Nanobody mutations against a Bacillales DUF3052 domain-containing protein

The starting design was a 122-residue nanobody for which the model found no reliable placement on its target, a DUF3052 domain-containing protein from Bacillales. All structures and binding effects described here were computed, and none was measured.

Target sequence: MDELLKKLRYKQGPAILLNAPEGYQSLIEEADNENDKMEFLLMFANNSEEVKTWFPKALSVLKEDGIFWIAFPKKSSKVKTDINRDTLFKLVQELSDFRAVSNVSLDEKWSALRFRHQDLVKSKK

Starting nanobody: QVQLVESGGGLVQAGGSLRLSCAASGRSLSRVAMGWFRQAPGKERDIVAAIYPKKDATYYADSVKGRFTISRDNAKNTVYLQMNSLKPEDTAVYYCNALGYPPRLYGEPVSWGQGTQVTVSS

This is the structural model for those sequences.
């Protein structure tokens, strides 16, 4: 369990899961204060429609350079979907100035891409 | 140098309608996903609606779905929020900006405007 949180780069601070599948076992204690901006956000999307639906909400609560993951179905999950790693990356580029910086496996059904604002990827100034 | 100016708010009775405008100066909004946000006293600014660069892609918060319509006119560099069937719960200051926290246009941070007050009386 702690190894997954290390893969997700979560240490501490306000966190939220968006659109999590029914019965998903959350390892993260979600914030209960709606005024907090999130240090960590994991958004689930089964397809491009769900990405478009939840992405604006995610961005509205995410702290500057907060840890931001979008989970999407693995090919092996057999979920009928119009997204995969490459098309999710492209879709997020169309919606925003965010870009993918890492990819991890969450479990047998879900992979996740981590996104950062493009201007923050070049942080050596 | 991008400035966003919200207008069109006011006092309206429940069930009424208002149309908000978000005019941009300096940079085109045509390739940018834009949102309308609102902030009631004591609450965080939260997203109400968004419109993506592609014409057929919009987002609405559940609390406003079916009542509010976001649109844009790229020739006027303006984004609109048509608000119908207004409820007292819609009372807030409304803001527009690019999606993201902080919001950015063409790589530059964009300050929030003054917003436009919408007050819905019962």
């Amino acid at each position: 369990m702690d190894e997954l949180l290390k893969k997700l780069r979560y240490k501490q601070g306000p966190a939220i899961l968006l659109n999590a599948p029914e019965g998903y076992q959350s390892l993260i204690e979600e914030a209960d204060n709606e005024n907090d901006k999130m240090e960590f956000l994991l958004m689930f999307a089964n397809n491009s429609e769900e990405v478009k639906t939840w992405f604006p909400k995610a961005l509205s609560v995410l702290k500057e350079d907060g840890i931001f993951w979008i989970a999407f179905p693995k090919k092996s999950s057999k979920v009928k979907t119009d997204i995969n790693r490459d098309t999710l990356f492209k879709l997020v580029q169309e919606l925003s100035d965010f870009r993918a910086v890492s990819n991890v496996s969450l479990d047998e059904k879900w992979s996740a891409l981590r996104f950062r604002h493009q201007d923050l990827v070049k942080s050596k100034k | 140098q991008v400035q966003l100016v919200e207008s069109g708010g006011g006092l309206v009775q429940a069930g009424g309608s208002l149309r908000l405008s978000c005019a941009a100066s300096g940079r085109s909004l045509s390739r940018v996903a834009m949102g309308w946000f609102r902030q009631a006293p004591g609450k965080e600014r939260d997203i109400v609606a968004a419109i993506y660069p592609k014409k057929d892609a919009t987002y609405y918060a559940d609390s406003v779905k079916g009542r509010f319509t976001i649109s844009r006119d790229n020739a006027k560099n303006t984004v609109y929020l048509q608000m119908n069937s207004l409820k007292p719960e819609d009372t807030a200051v409304y803001y527009c900006n690019a999606l993201g926290y902080p919001p950015r246009l063409y790589g530059e941070p964009v300050s929030w405007g003054q917003g436009t007050q919408v007050t819905v009386s019962s």

Numbering runs sequentially along each chain, with no antibody scheme. All mutations were in the nanobody, and each trial was compared with the best design so far.

Trial 1 made Y52E in CDR2, where the tyrosine had no assignable contacts. Predicted affinity fell. The acidic variant also lacked a dependable pose, so no contact explained the drop, and the starting design was kept.

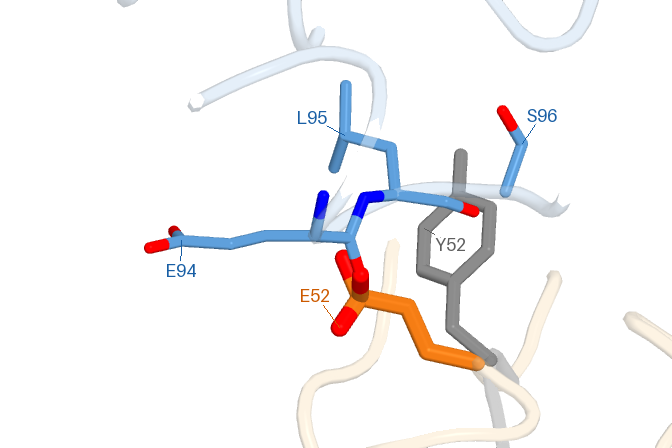
Y52E near target E94, L95 and S96, with the old binder laid onto the new pose, the old side chain gray, the new one orange and target residues blue. Here and below, any dashes link polar atoms that lie close in one sampled model; the discussion ignores those that don't recur across predictions.

Trial 2 combined Y52F+K54H, two CDR2 positions with no known partners. The pair underperformed in silico and was dropped. Placement stayed uncertain, leaving no way to tell whether losing the hydroxyl or the lysine mattered more.

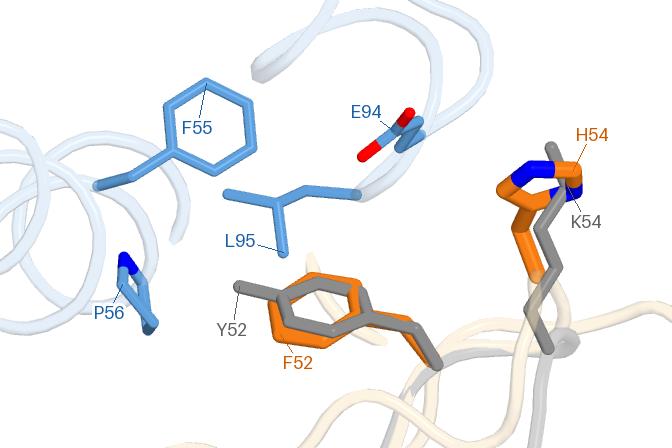
Y52F+K54H near target F55, P56, E94 and L95, with the old binder laid onto the new pose.

Trial 3 made R104S in CDR3, replacing an arginine whose contacts were likewise undefined. The modelled interaction got stronger, and this became the best design so far. The nanobody now had a credible pose, with S104 hydrogen bonding to target loop residue E64 through both backbone and side chain. Arginine might seem the natural partner for glutamate, but a short hydroxyl side chain probably suited this close approach better.

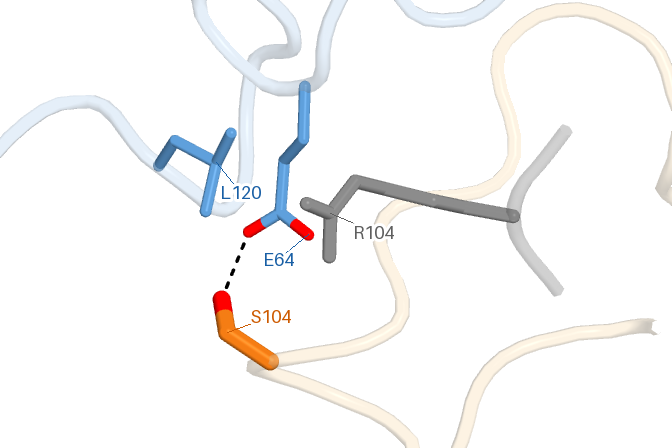
R104S beside target E64 and L120, with the old binder laid onto the new pose.

Trial 4 introduced L99I+L105N in CDR3. L99 had rested against target L59 and S60, and L105 against target D119 and L120. Predicted affinity fell sharply, and both mutations were discarded. The pose was no longer trustworthy. Branching near the backbone at 99 or a polar amide beside the target's leucine could each have spoiled the packing.

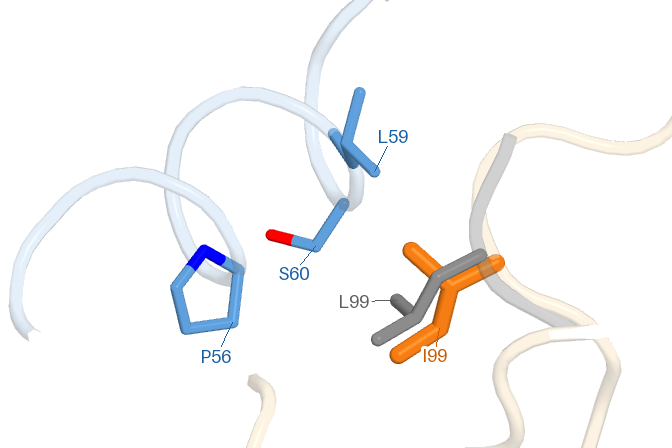
L99I with target P56, L59 and S60.

Trial 5 paired Y59Q in CDR2 with L105I. The tyrosine had touched target T53 and P56, and the leucine target D119 and L120. This design was more likely to bind, by the model, and both mutations were carried forward. Q59 kept the old contacts and added target K52, while I105 kept the leucine's partners. A flexible, neutral amide may suit this partly polar stretch of helix, though either mutation could have supplied the gain.

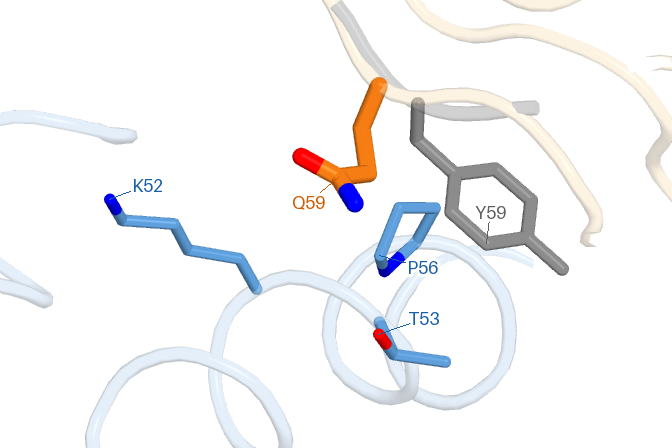
Y59Q with target K52, T53 and P56.

Trial 6 tested R31F+Y52F. R31, in CDR1, had only grazed target D97, whereas Y52 lay against target F55 and L95. The modelled interaction got much weaker, and the pair was rejected. No reliable pose remained. Y52F had now featured in two setbacks, hinting at a role for the hydroxyl, but losing a positive charge near target D97 was another possible cause.

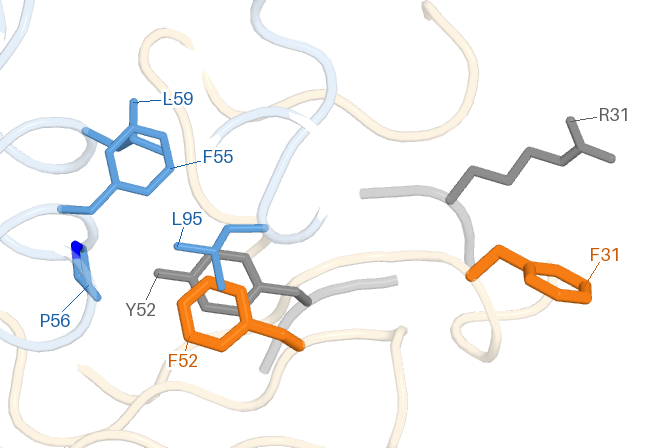
R31F+Y52F, with target F55, P56, L59 and L95 drawn.

Trial 7 made P102T, at a CDR3 proline that contacted target E64, H117 and L120. Predicted affinity was far lower, so proline stayed. This one mutation left the model unable to place the nanobody with confidence. Threonine may have been too polar for the spot, or may have held the loop in a less useful shape.

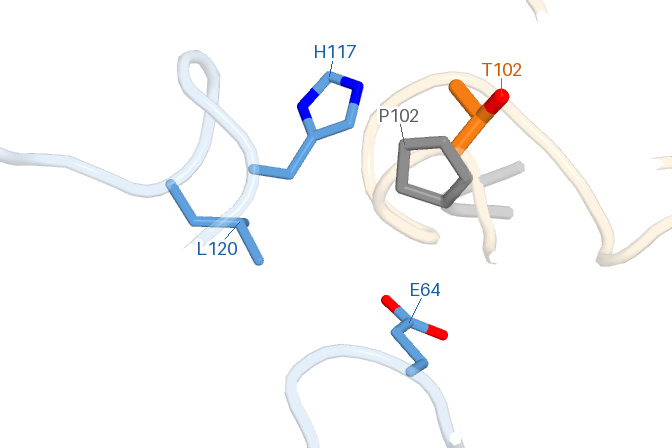
P102T with target E64, H117 and L120.

Trial 8 combined G100Y+P102L. The glycine had only brushed target L59, F98 and H117, while the proline sat against target E64, H117 and L120. The pair outperformed in silico and became the best design so far. Y100 packed against target L59, L62, E64, F98 and H117 and hydrogen bonded to the backbone of target D65, while L102 kept the proline's partners. Nanobody L99 also gained a backbone hydrogen bond with target S60. The tyrosine probably filled a largely hydrophobic space that glycine had left empty, although it was not tested alone.

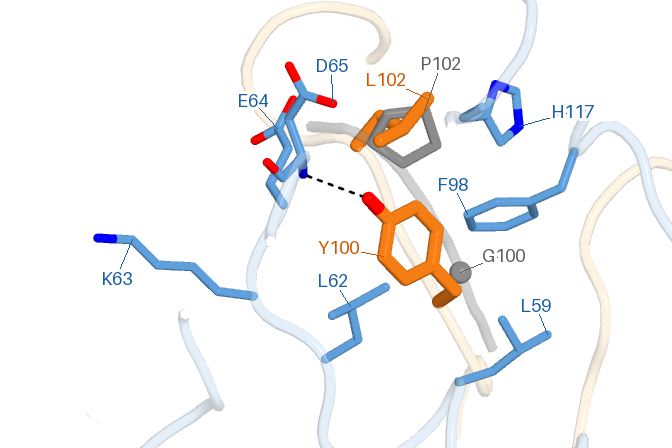
G100Y+P102L with target L59, L62, E64, D65, F98 and H117.

Trial 9 made L99F+I105L. L99 had packed against target P56 and L59 and shared that backbone bond with S60, and I105 had touched target L120. Predicted affinity dropped steeply, and neither mutation was kept. Both new residues retained the old contacts, with F99 adding packing against target S60 and L105 against target D119, but nanobody K54 lost its salt bridge to target D97. Since leucine had been tolerated at 105 earlier, the bulkier ring at 99 was the likelier cause, perhaps by shifting the nanobody.

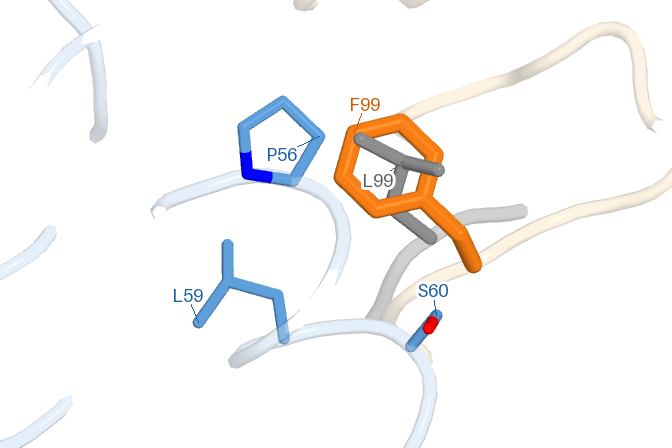
L99F with target P56, L59 and S60.

Trial 10 joined K55N in CDR2 with L102P, a return to proline. K55 had no persistent partner, and L102 had touched target E64, H117 and L120. Predicted affinity rose, and both mutations were adopted. N55 also made no lasting contact, and P102 touched only target E64. Nanobody I105 picked up target H117 and D119, while Y106 lost a hydrogen bond to that aspartate. Proline may have stiffened the loop favorably, but the contacts did not clearly explain the gain or exclude a contribution from N55.

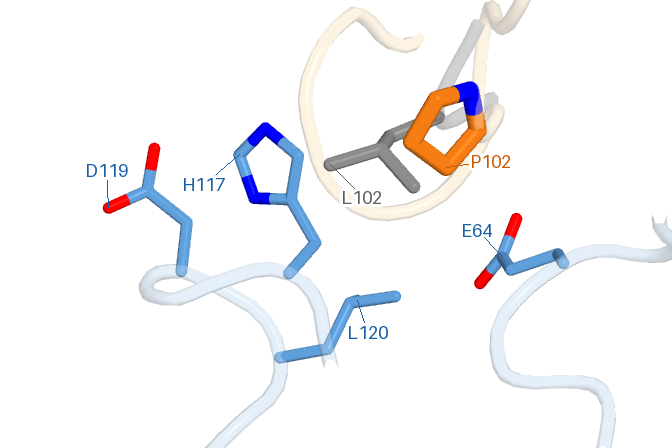
L102P with target E64, H117, D119 and L120.

Trial 11 tested Y52M+Y100W. Y52 had rested on target F55 and L95, and Y100 had filled the space among target L59, L62, E64, F98 and H117, bonding to the D65 backbone. By the model, the result was far less likely to bind, and it was set aside. M52 added target P56, and W100 kept the packing partners but bonded to the backbone of target L62 instead. Framework residues F37, D46 and I47 lost their contacts with target S60, K57 and P56, suggesting that the new shapes tilted the nanobody off that helix.

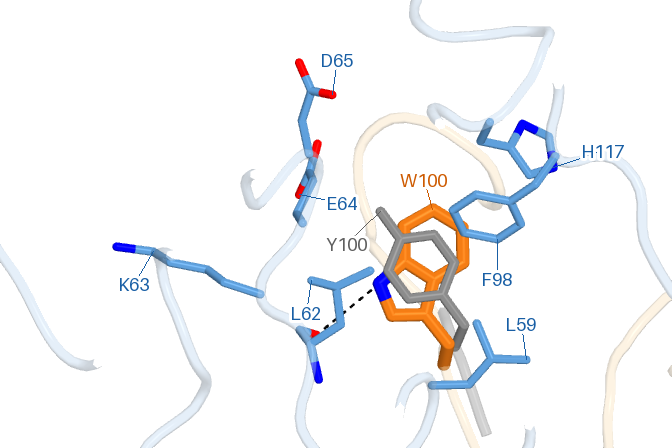
Y100W with target L59, L62, E64, D65, F98 and H117.

Trial 12 introduced K54Y+Y100E. K54 had formed a salt bridge with target D97 and hydrogen bonds to the backbone of target Q93 and S96, while Y100 occupied its pocket beside target F98. The pair underperformed badly in silico and was discarded. No dependable pose survived. Tyrosine could not replace the lysine's charge, and glutamate would bring a negative charge among hydrophobic residues and near target E64, so both were plausible causes.

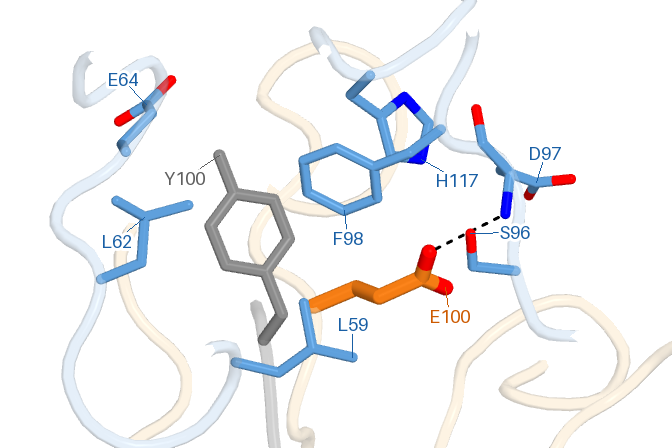
Y100E with target L59, L62, E64, F98 and H117.

Trial 13 made Q59R+S104K. Q59 had lain against target K52, T53 and P56, and S104 had hydrogen bonded to target E64. The modelled interaction weakened greatly, and the mutations were dropped. R59 touched only target K52, bringing two positive charges together. K104 kept the backbone bond to target E64 and packed against it and L120, but lost the side-chain bond. Repulsion at 59 probably hurt, and lysine at 104, like the original arginine, may have been too long.

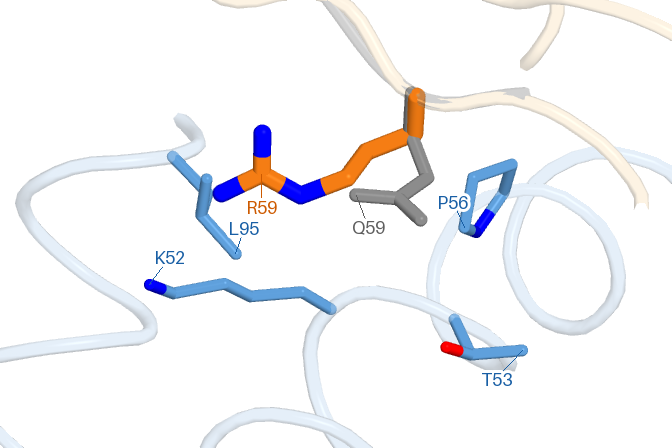
Q59R with target K52, T53 and P56.

Trial 14 paired L99H+P102N. The leucine had contacted target P56, L59 and S60, and the proline target E64. Predicted affinity was much lower, so the best design so far stood. The model could not settle on a placement. Both mutations made nonpolar CDR3 positions polar, which probably disturbed packing or loop shape, in line with the earlier P102T result.

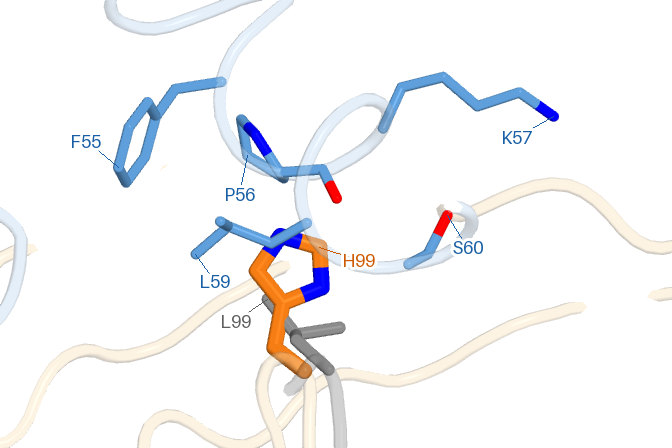
L99H with target F55, P56, K57, L59 and S60.

Trial 15 combined K54H+L99Y. K54 had bonded to target Q93, S96 and D97, and L99 had sat against target P56 and L59 with its backbone bond to S60. Predicted affinity fell a long way, and the pair was rejected. H54 only skimmed target Q93 and D97. Y99 held the leucine's contacts, but neighboring Y100 lost target L62 and E64, and framework F37 lost target S60. Histidine probably lacked the lysine's reach and charge, while a ring at 99 again seemed to disturb other contacts.

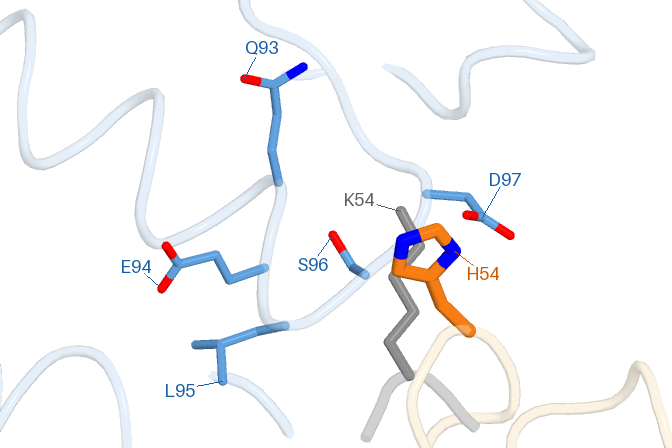
K54H with target Q93, S96 and D97.

Trial 16 tested Y100W+P102H. Y100 had lined its pocket and bonded to the backbone of target D65, while P102 touched target E64. The design was much less likely to bind, according to the model, and was not kept. W100 retained the packing partners but bonded to the backbone of target K63 and E64, and H102 added target L120. Nanobody S104 lost both hydrogen bonds to target E64, suggesting that the larger rings displaced that part of CDR3.

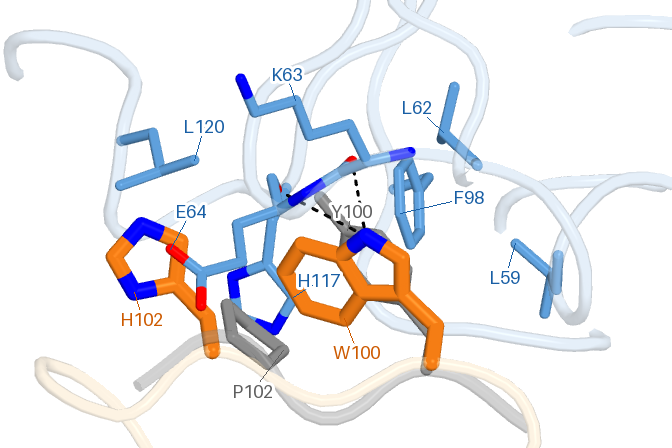
Y100W+P102H with target L62, K63, E64, F98, H117 and L120.

Trial 17 made Y100M+P103V. The tyrosine had contacted target L59, L62, E64, D65, F98 and H117, and P103 had rested on target E64. The modelled interaction became far weaker, and both mutations were dropped. M100 touched only target L62 and F98, with no hydrogen bond. V103 gained a backbone bond to target E64, but nanobody L99 lost its bond to target S60. A less well filled pocket and a looser loop may both have contributed.

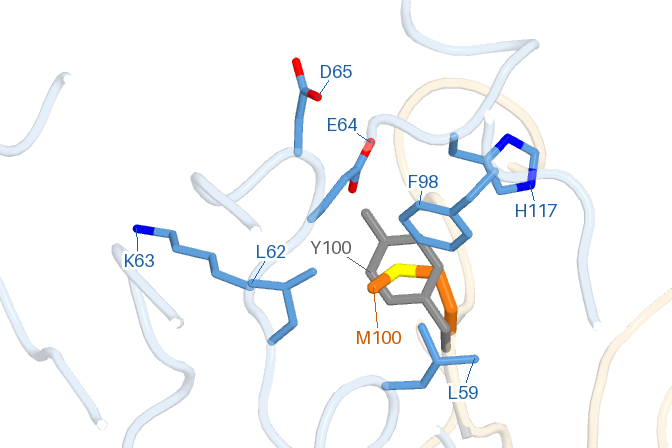
Y100M with target L59, L62, E64, D65, F98 and H117.

The best design overall came from trial 10 and carried K55N+Y59Q+G100Y+R104S+L105I. It had a confidently modelled interface and far higher predicted affinity than the start.

Final nanobody: QVQLVESGGGLVQAGGSLRLSCAASGRSLSRVAMGWFRQAPGKERDIVAAIYPKNDATQYADSVKGRFTISRDNAKNTVYLQMNSLKPEDTAVYYCNALYYPPSIYGEPVSWGQGTQVTVSS

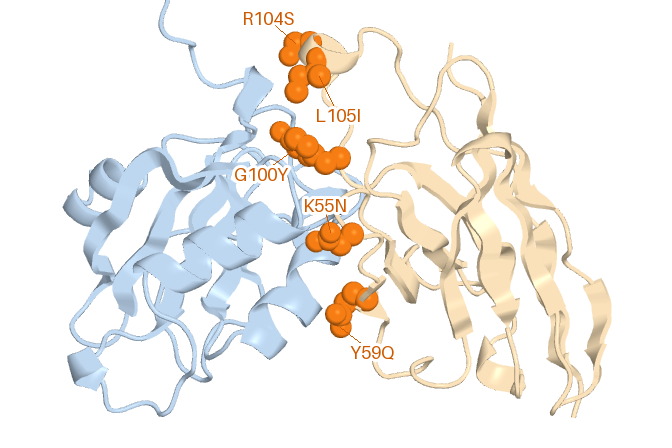
The whole final complex, with the target pale blue, the nanobody pale orange and side chains that differ from the start as orange spheres.

For this target, the predictions favor a closely fitted CDR3. They favor leucine at 99 against target P56 and L59, and tyrosine at 100, with its ring among target L59, L62, F98 and H117 and a hydrogen bond to the D65 backbone. Around target E64 they favor prolines at 102 and 103 and a small hydrogen-bonding serine at 104. An aliphatic residue such as isoleucine at 105 covers target H117, D119 and L120.

In CDR2, they favor tyrosine at 52 against target F55 and L95, lysine at 54 for target D97 and the nearby backbone, and neutral glutamine at 59 beside target K52. Framework F37, D46 and I47, together with A50, complete the contact with the target helix carrying P56, K57 and S60.

The predictions disfavor rings or beta-branching at 99, exchanging the tyrosine at 100, polar residues at 102, long basic side chains at 59 or 104, and losing the lysine at 54. Only R104S and P102T isolated a single mutation's effect where a reliable pose was available, so most of these preferences remain inferences from paired changes.